# Nanobody variants against a Triticum urartu FAR1 domain

The target is a FAR1 domain-containing protein from Triticum urartu.

Target sequence: MFKPYVGMKFGSLAEAYDFYNTYSWVLGFSIRNGDNFVNVKDIQTMQEYKCQCSGINKNAIRSTTRCGCKAELRVHLNDCGEWYVKSFKEEHN

Starting nanobody, numbered sequentially along the chain: QVQLVETGGGLVQAGGSLRLSCAASGRISSSYRIAWFRQAPGTEREFVALILSAGFTFYADSVKGRFVISRDNDKNMAYLQMNSLKSEDTAIYYCGAYKIGGGGNPMDTEPYEYWGQGTQVTVSS

Folding the sequences together gives this model.
């Protein structure tokens, strides 16, 4: 199974998301958008994805804390128009 | 509008090989992930293999090391090479397409927008 690594490249942000979303489901966690950055030319140049399970509860009988998951992927757009993994945190439950 | 057609199914002896093809109409190569699922009588459609638009591949544990998924974006084709076939691989095999950027679990059927009609694979002992 493929695993994120710093410098891993994608042809688009959608491909980066597609990879990390699939990776997270294989490992048993889901992801959400974190921070992003759009430059002065209205071009998005950074996106962060974070584990969604931290702190969530089930209001009905939500006595179980799911995890303190810190999993995260940050991708940046380089000058060549490629998206690449800038940082990756593997910590998960 | 995307239409998918599976071909390559048939009868094969255990230990044999088959190669399934999924032909897509329309342009899907850079925008869609392609997956194979299968369904035996009396069961739910289950995940077999997935190839992302960027070429990364994922497999169900039951087929790892025996099946190889691939795609040819120029031809709008995806393939499933099935080796070392077993009787429990007998099923109707479906290809599905799911646009990248959507959330959800790609190993469940729910996020897939397009399906072919399926091709029967029968593995005799």
């Amino acid at each position: 199974m493929f695993k994120p690594y710093v410098g891993m490249k994608f042809g688009s942000l959608a491909e980066a998301y597609d990879f990390y979303n699939t990776y997270s489901w294989v490992l048993g966690f889901s992801i959400r958008n974190g921070d992003n950055f759009v430059n002065v030319k209205d071009i998005q140049t950074m996106q962060e994805y974070k584990c969604q399970c931290s702190g969530i509860n089930k209001n009905a009988i939500r006595s179980t804390t799911r995890c303190g998951c810190k999993a995260e992927l940050r991708v940046h757009l380089n000058d060549c128009g490629e998206w690449y993994v800038k940082s990756f945190k593997e910590e998960h439950n | 509008q995307v239409q998918l057609v599976e071909t390559g199914g048939g009868l094969v002896q255990a230990g044999g090989s088959l190669r399934l093809s999924c032909a897509a109409s329309g342009r899907i190569s850079s925008s869609y992930r392609i997956a194979w699922f299968r369904q035996a009588p009396g069961t739910e459609r289950e995940f077999v293999a997935l190839i992302l638009s960027a070429g990364f591949t994922f497999y169900a544990d039951s087929v790892k090391g025996r099946f190889v998924i691939s795609r040819d974006n120029d031809k709008n084709m995806a393939y499933l090479q099935m080796n070392s076939l077993k009787s429990e691989d007998t099923a109707i095999y479906y290809c599905g397409a799911y646009k990248i950027g959507g959330g959800g679990n790609p190993m469940d059927t729910e996020p897939y927008e397009y399906w072919g009609q399926g091709t029967q694979v029968t593995v005799s002992s």

All structures and outcomes here are computed, and none comes from an experiment.

## Variant 1

What does L50I/L52Y/G103I, in CDR2 and CDR3, do to the starting design?

Result: Computed binding falls sharply. Binder Leu52 rests against the target's helical Asp18, Phe19 and Thr22. Tyrosine reaches Phe2 and hydrogen-bonds to Thr22 but gives up Phe19, so it may fit this hydrophobic spot poorly. Binder Ile50 and Phe58 also lose touch with Thr22, while Ile103 settles against target Tyr17.

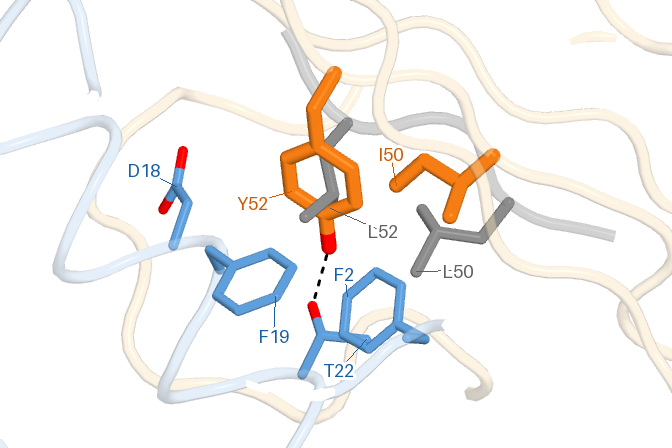
L52Y/L50I beside target Phe2, Asp18, Phe19 and Thr22, with old side chains gray, new ones orange and target residues blue. Each close-up shows one of several predicted models, with close polar atoms joined by dashes; the text follows the consensus of the predictions, so the two can differ.

## Variant 2

How does the CDR2 combination L52R/S53I/F56S fare?

Result: Computed binding drops steeply, and the complex cannot be placed reliably. In the incumbent, still the starting design, Phe56 nestles among target Phe2, Met8, Phe10 and Phe19. Swapping it for serine and Leu52 for charged arginine plausibly strips away hydrophobic contact.

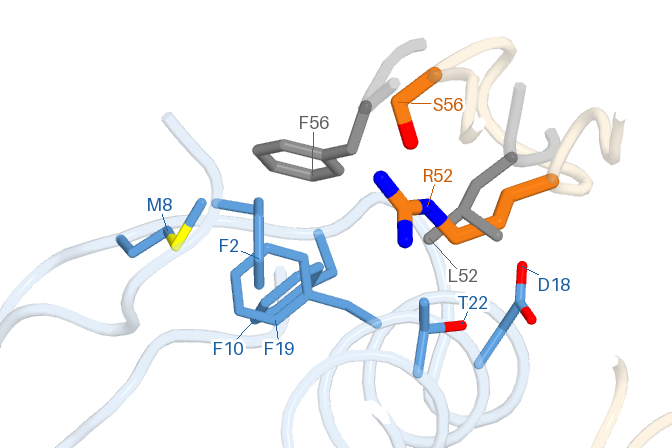
L52R/F56S with target Phe2, Met8, Phe10, Asp18, Phe19 and Thr22.

## Variant 3

What about R33T/F58Y/I100L, one replacement in each CDR?

Result: Computed binding goes up, and all three carry forward in a new incumbent. Binder Thr33 gives up arginine's salt bridge to target Asp18, so that pairing appears dispensable. Leu100 adds target Glu15 to isoleucine's contacts with Ala14 and Asp18, while Tyr58 keeps Val26 and trades Thr22 for Phe2. Broader coverage of the helix by leucine may help, but no replacement is tested alone.

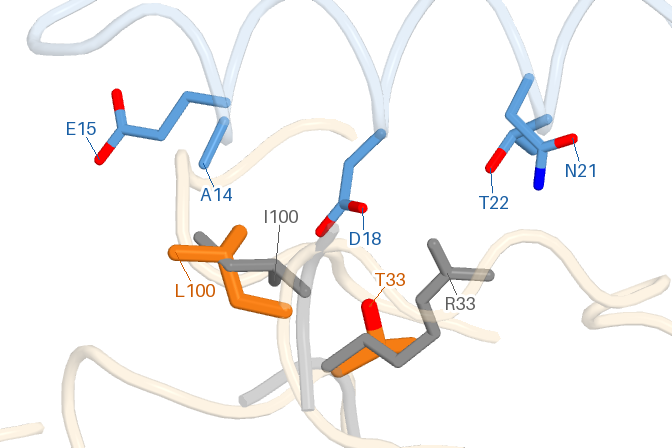
I100L/R33T with target Ala14, Glu15, Asp18, Asn21 and Thr22.

## Variant 4

Where does F56D/G101N/M107Y take this incumbent?

Result: Far down in computed binding. Binder Asp56 loses target Met8 and Phe10 and puts a charge beside Phe2 and Phe19, probably a costly exchange. In CDR3, Asn101 keeps glycine's backbone hydrogen bond to target Asp18, and Tyr107 adds Thr22 to methionine's contacts with Trp25 and Val26.

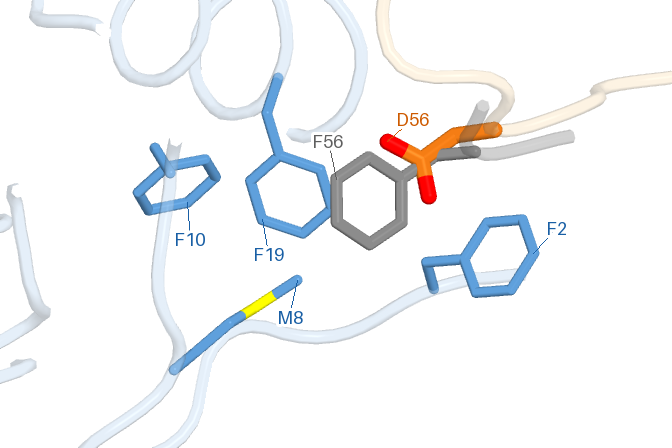
F56D with target Phe2, Met8, Phe10 and Phe19.

## Variant 5

What follows from L52Y/G103I/P106N?

Result: Computed binding goes down heavily, leaving no trustworthy arrangement to inspect. The incumbent's Leu52 touches target Phe2 and Phe19, and its Pro106, in CDR3, lies against Thr22 and Trp25. Both nonpolar contacts may suffer, although L52Y/G103I also featured in a large loss with proline intact.

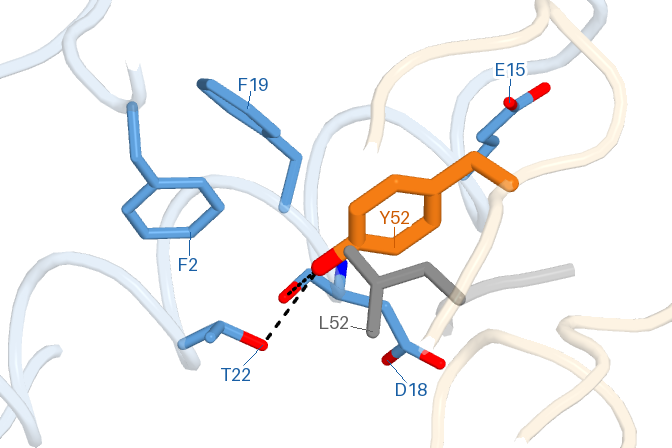
L52Y with target Phe2, Glu15, Asp18, Phe19 and Thr22.

## Variant 6

Does S53I/A54G/Y98F shift the prediction?

Result: Computed binding holds about level, and the incumbent stays. In CDR2, Ile53 gains contact with target Glu15 as Gly54 loses most of it, perhaps an even trade. In CDR3, Phe98 gives up only a faint contact with target Asn21.

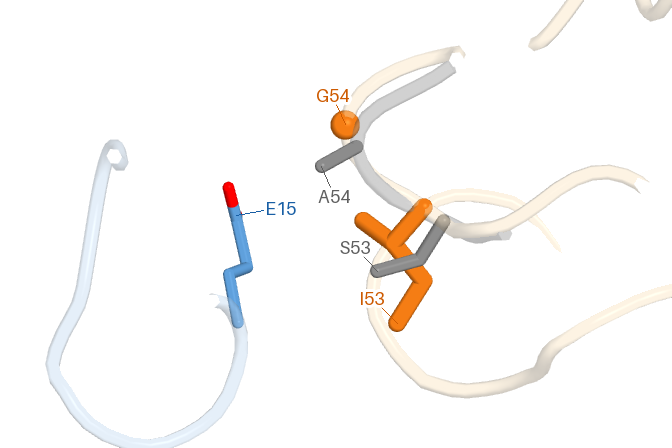
S53I/A54G with target Glu15.

## Variant 7

How does CDR3 respond to G101F/G103L/P106N?

Result: Computed binding declines. Binder Phe101 reaches target Ala14 but loses the backbone hydrogen bond to Asp18, and Leu103 only grazes Tyr17. Asn106 hydrogen-bonds to target Thr22 but leaves Trp25. A new polar bond may be poor compensation for proline's ring against an aromatic side chain.

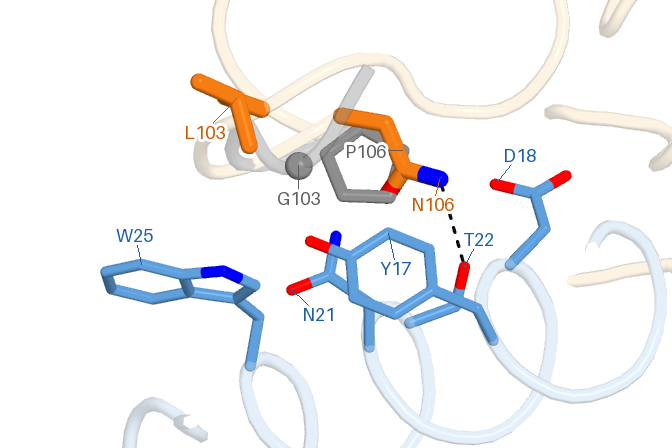
P106N/G103L with target Tyr17, Asp18, Asn21, Thr22 and Trp25.

## Variant 8

What happens with L50N/L52Y/G103Q?

Result: There is a large fall in computed binding. Binder Tyr52 again hydrogen-bonds to target Thr22 and loses Phe19. Asn50 makes no lasting contact, Gln103 skims Tyr17, and Leu100 slips off Asp18. Tyr52 is the thread shared with variants 1 and 5, making it a suspect, though position 103 changes each time too.

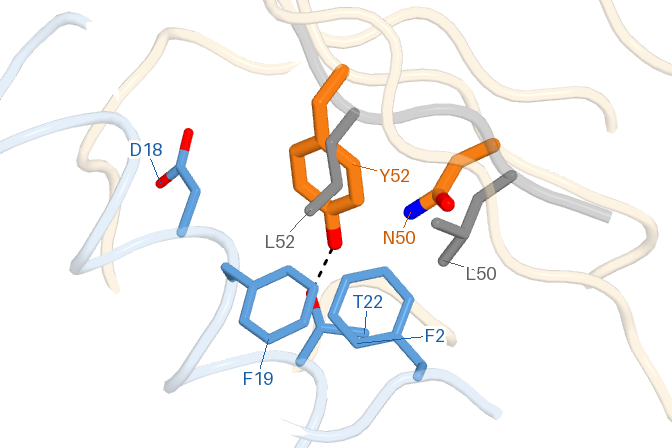
L52Y/L50N with target Phe2, Asp18, Phe19 and Thr22.

## Variant 9

And F56I/G102N/G103Y?

Result: Computed binding goes down. Binder Ile56 retains target Phe2 and Phe19 but misses Met8 and Phe10 on the strand, suggesting that this site needs reach as well as hydrophobicity. In CDR3, Tyr103 meets target Tyr17, while Asn102 finds no regular partner.

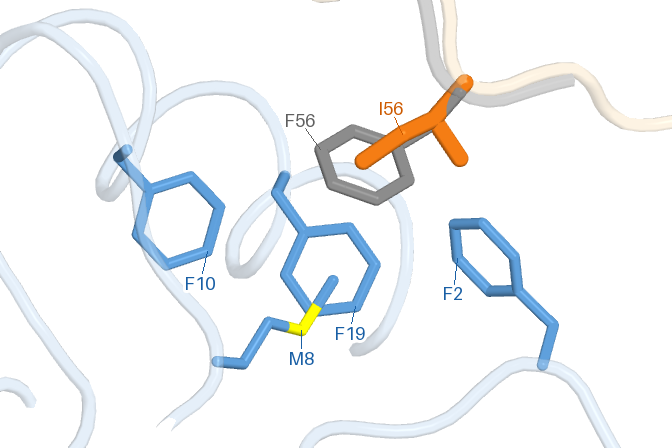
F56I with target Phe2, Met8, Phe10 and Phe19.

## Variant 10

What comes of S30G/G102R/G103P?

Result: Computed binding rises, so this variant becomes the incumbent. The contacts do not explain why. Binder Gly30, in CDR1, stays clear of the target, Arg102 only brushes Tyr17, Asp18 and Asn21, and Pro103 skims Tyr17. Replacing two flexible glycines might steady CDR3, but that is conjecture.

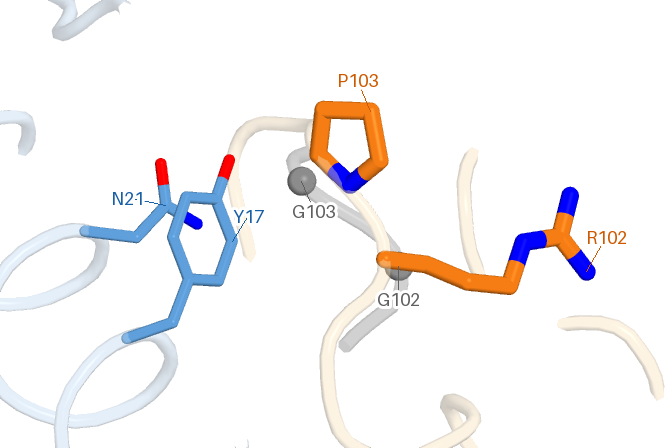
G102R/G103P with target Tyr17 and Asn21.

## Variant 11

How does G101W/P106L/M107F, all in CDR3, compare with this incumbent?

Result: Computed binding is much lower. Binder Trp101 spreads over target Leu13, Ala14 and Tyr17 but forfeits the backbone hydrogen bond to Asp18. Leu106 loses Trp25, while Phe107 keeps methionine's partners and adds Thr22. The loop's shape may matter more than added hydrophobic bulk.

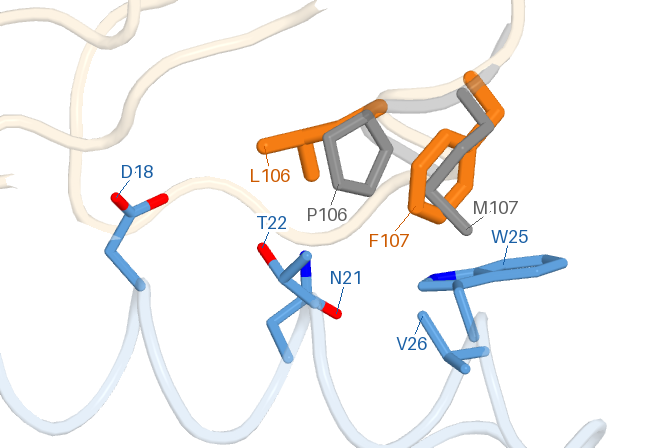
M107F/P106L with target Asp18, Asn21, Thr22, Trp25 and Val26.

## Variant 12

What is the effect of L52H/Y58F/R102W?

Result: Computed binding decreases. Binder His52 leaves target Phe2, reaches Phe10 and hydrogen-bonds to the backbone of Glu15 and Phe19. Phe58 adds Phe2, and Trp102 remains as peripheral as arginine. The added contacts do not account for a loss, though partly burying a polar ring could be costly.

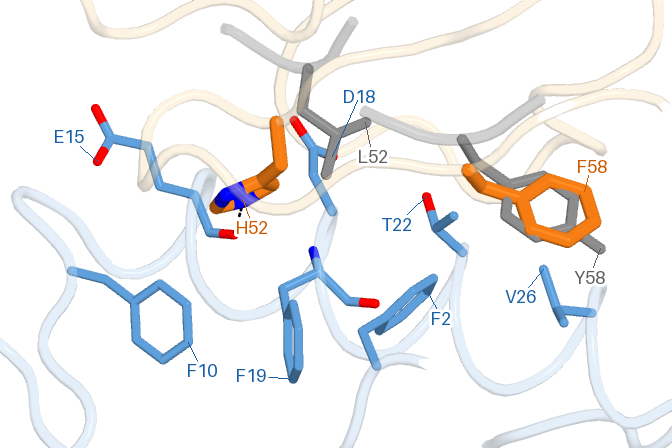
L52H/Y58F with target Phe2, Phe10, Glu15, Asp18, Phe19, Thr22 and Val26.

## Variant 13

Does I34L/A54I/D108A make a difference?

Result: Computed binding is essentially unchanged, so nothing carries forward. Binder positions 34 and 108 stay off the interface. Ile54 extends alanine's contact with target Glu15 to Phe10 and Phe19, and Thr33 gains a hydrogen bond to Asp18. Binder Leu52 and Gly101 both let go of Asp18, perhaps cancelling those gains.

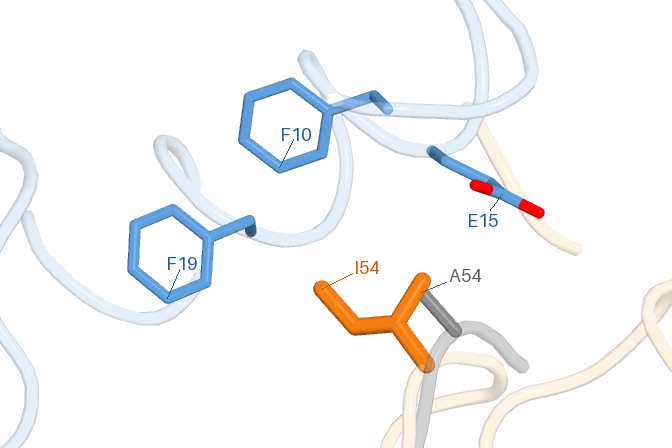
A54I with target Phe10, Glu15 and Phe19.

## Variant 14

Which way does S53Y/A54R/G101L go?

Result: Steeply down in computed binding. Binder Arg54 forms a salt bridge with target Glu15, which Tyr53 merely grazes. Leu101 touches Ala14 and Tyr17 but lacks the backbone hydrogen bond to Asp18. Since variant 13 loses that bond without a net cost, a side chain at 101 may do its harm by distorting the loop. Crowding in CDR2 is also possible.

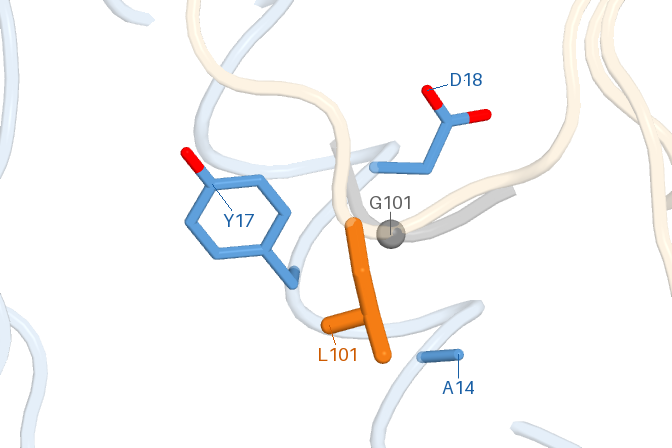
G101L with target Ala14, Tyr17 and Asp18.

## Variant 15

What do the small polar residues of Y58S/R102N/P103S bring?

Result: Computed binding stays about the same, and the incumbent remains. Binder Ser58 trades target Val26 for Met1. Asn102 and Ser103 make backbone hydrogen bonds to target Asn21 and Trp25 respectively, while Gly101 loses its bond to Asp18. This stretch of CDR3 seems to have more than one workable arrangement.

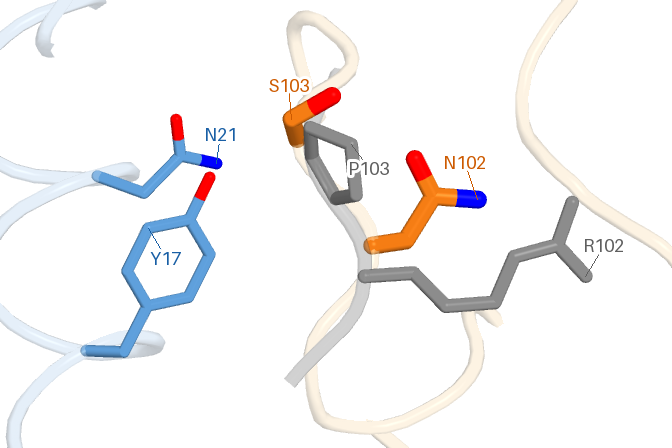
R102N/P103S with target Tyr17 and Asn21.

## Variant 16

How about T57F/Y98Q/M107Y?

Result: No clear change appears in computed binding, and the incumbent is kept. Binder Phe57, in CDR2, gains firmer contact with target Phe2 as Leu52 loses it, and Gln98 sits clear of the target. Tyr107 covers Thr22, Trp25 and Val26. Its tolerance here suggests that variant 4's loss comes from position 56 or 101.

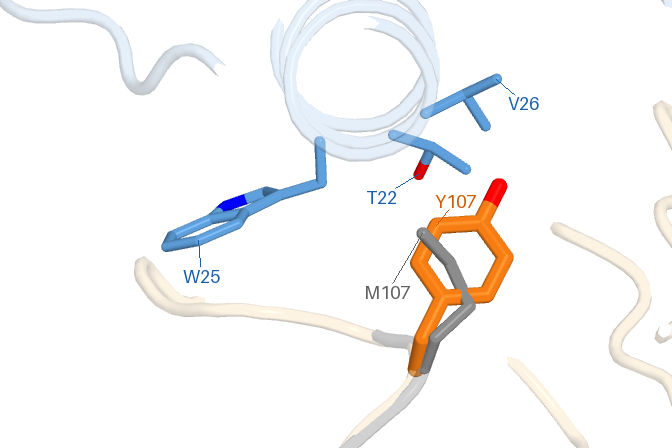
M107Y with target Thr22, Trp25 and Val26.

## Variant 17

What does F56S/G101F/G104K do?

Result: Computed binding plunges, and no dependable complex emerges. The replacements remove the binder's ring from the target's hydrophobic cluster and alter two glycines that make backbone hydrogen bonds: Gly101 to target Asp18, and Gly104 to Asn21 and Trp25. Any of the three could be responsible.

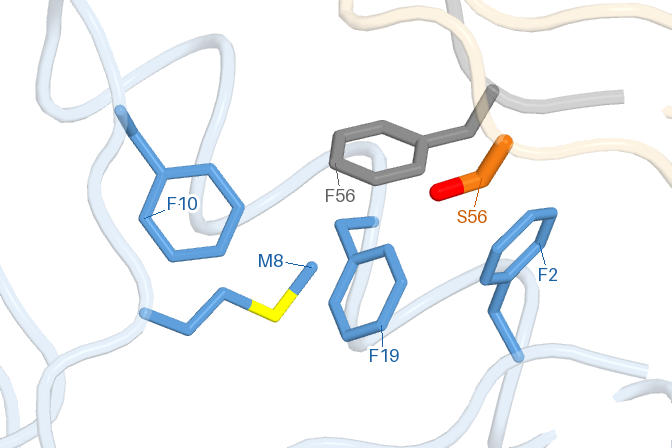
F56S with target Phe2, Met8, Phe10 and Phe19.

## What the predictions favor

The best design is variant 10, which carries S30G/R33T/F58Y/I100L/G102R/G103P. Its computed binding exceeds that of the start, and its interface is predicted with moderate confidence.

Final sequence: QVQLVETGGGLVQAGGSLRLSCAASGRISGSYTIAWFRQAPGTEREFVALILSAGFTYYADSVKGRFVISRDNDKNMAYLQMNSLKSEDTAIYYCGAYKLGRPGNPMDTEPYEYWGQGTQVTVSS

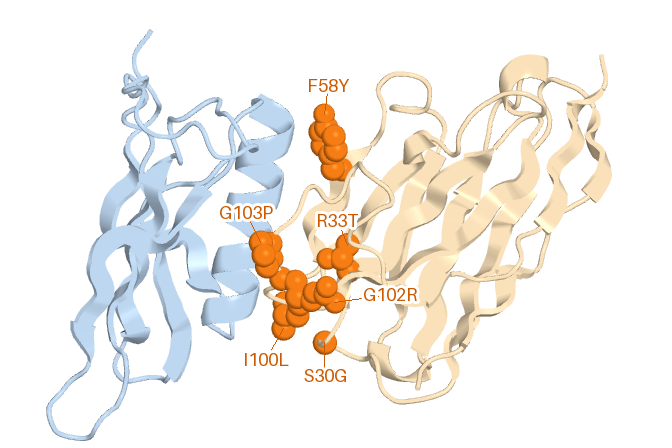
The final complex, with the target pale blue, the binder pale orange and side chains that differ from the start as orange spheres.

In CDR2, the predictions favor an aromatic ring at 56, where phenylalanine spans target Phe2, Met8, Phe10 and Phe19. Beside it they favor a compact hydrophobic residue, Leu52, against Phe2, Asp18 and Phe19.

In CDR3, they favor Leu100 along target Ala14, Glu15 and Asp18, with Gly101 and Gly104 offering backbone hydrogen bonds to the helix. Binder Asn105, Pro106 and Met107 gather around target Trp25, and tyrosine also appears acceptable at 107. Positions 54, 58, 102 and 103 allow some variety.

The replacements to avoid, bearing in mind that each is tested only in combination, are smaller or charged residues at 56, large polar ones at 52, side chains at 101, and asparagine or leucine at 106. An extra salt bridge or hydrogen bond does not reliably raise computed binding. The predictions favor keeping the hydrophobic fit and the glycines and proline that appear to shape CDR3.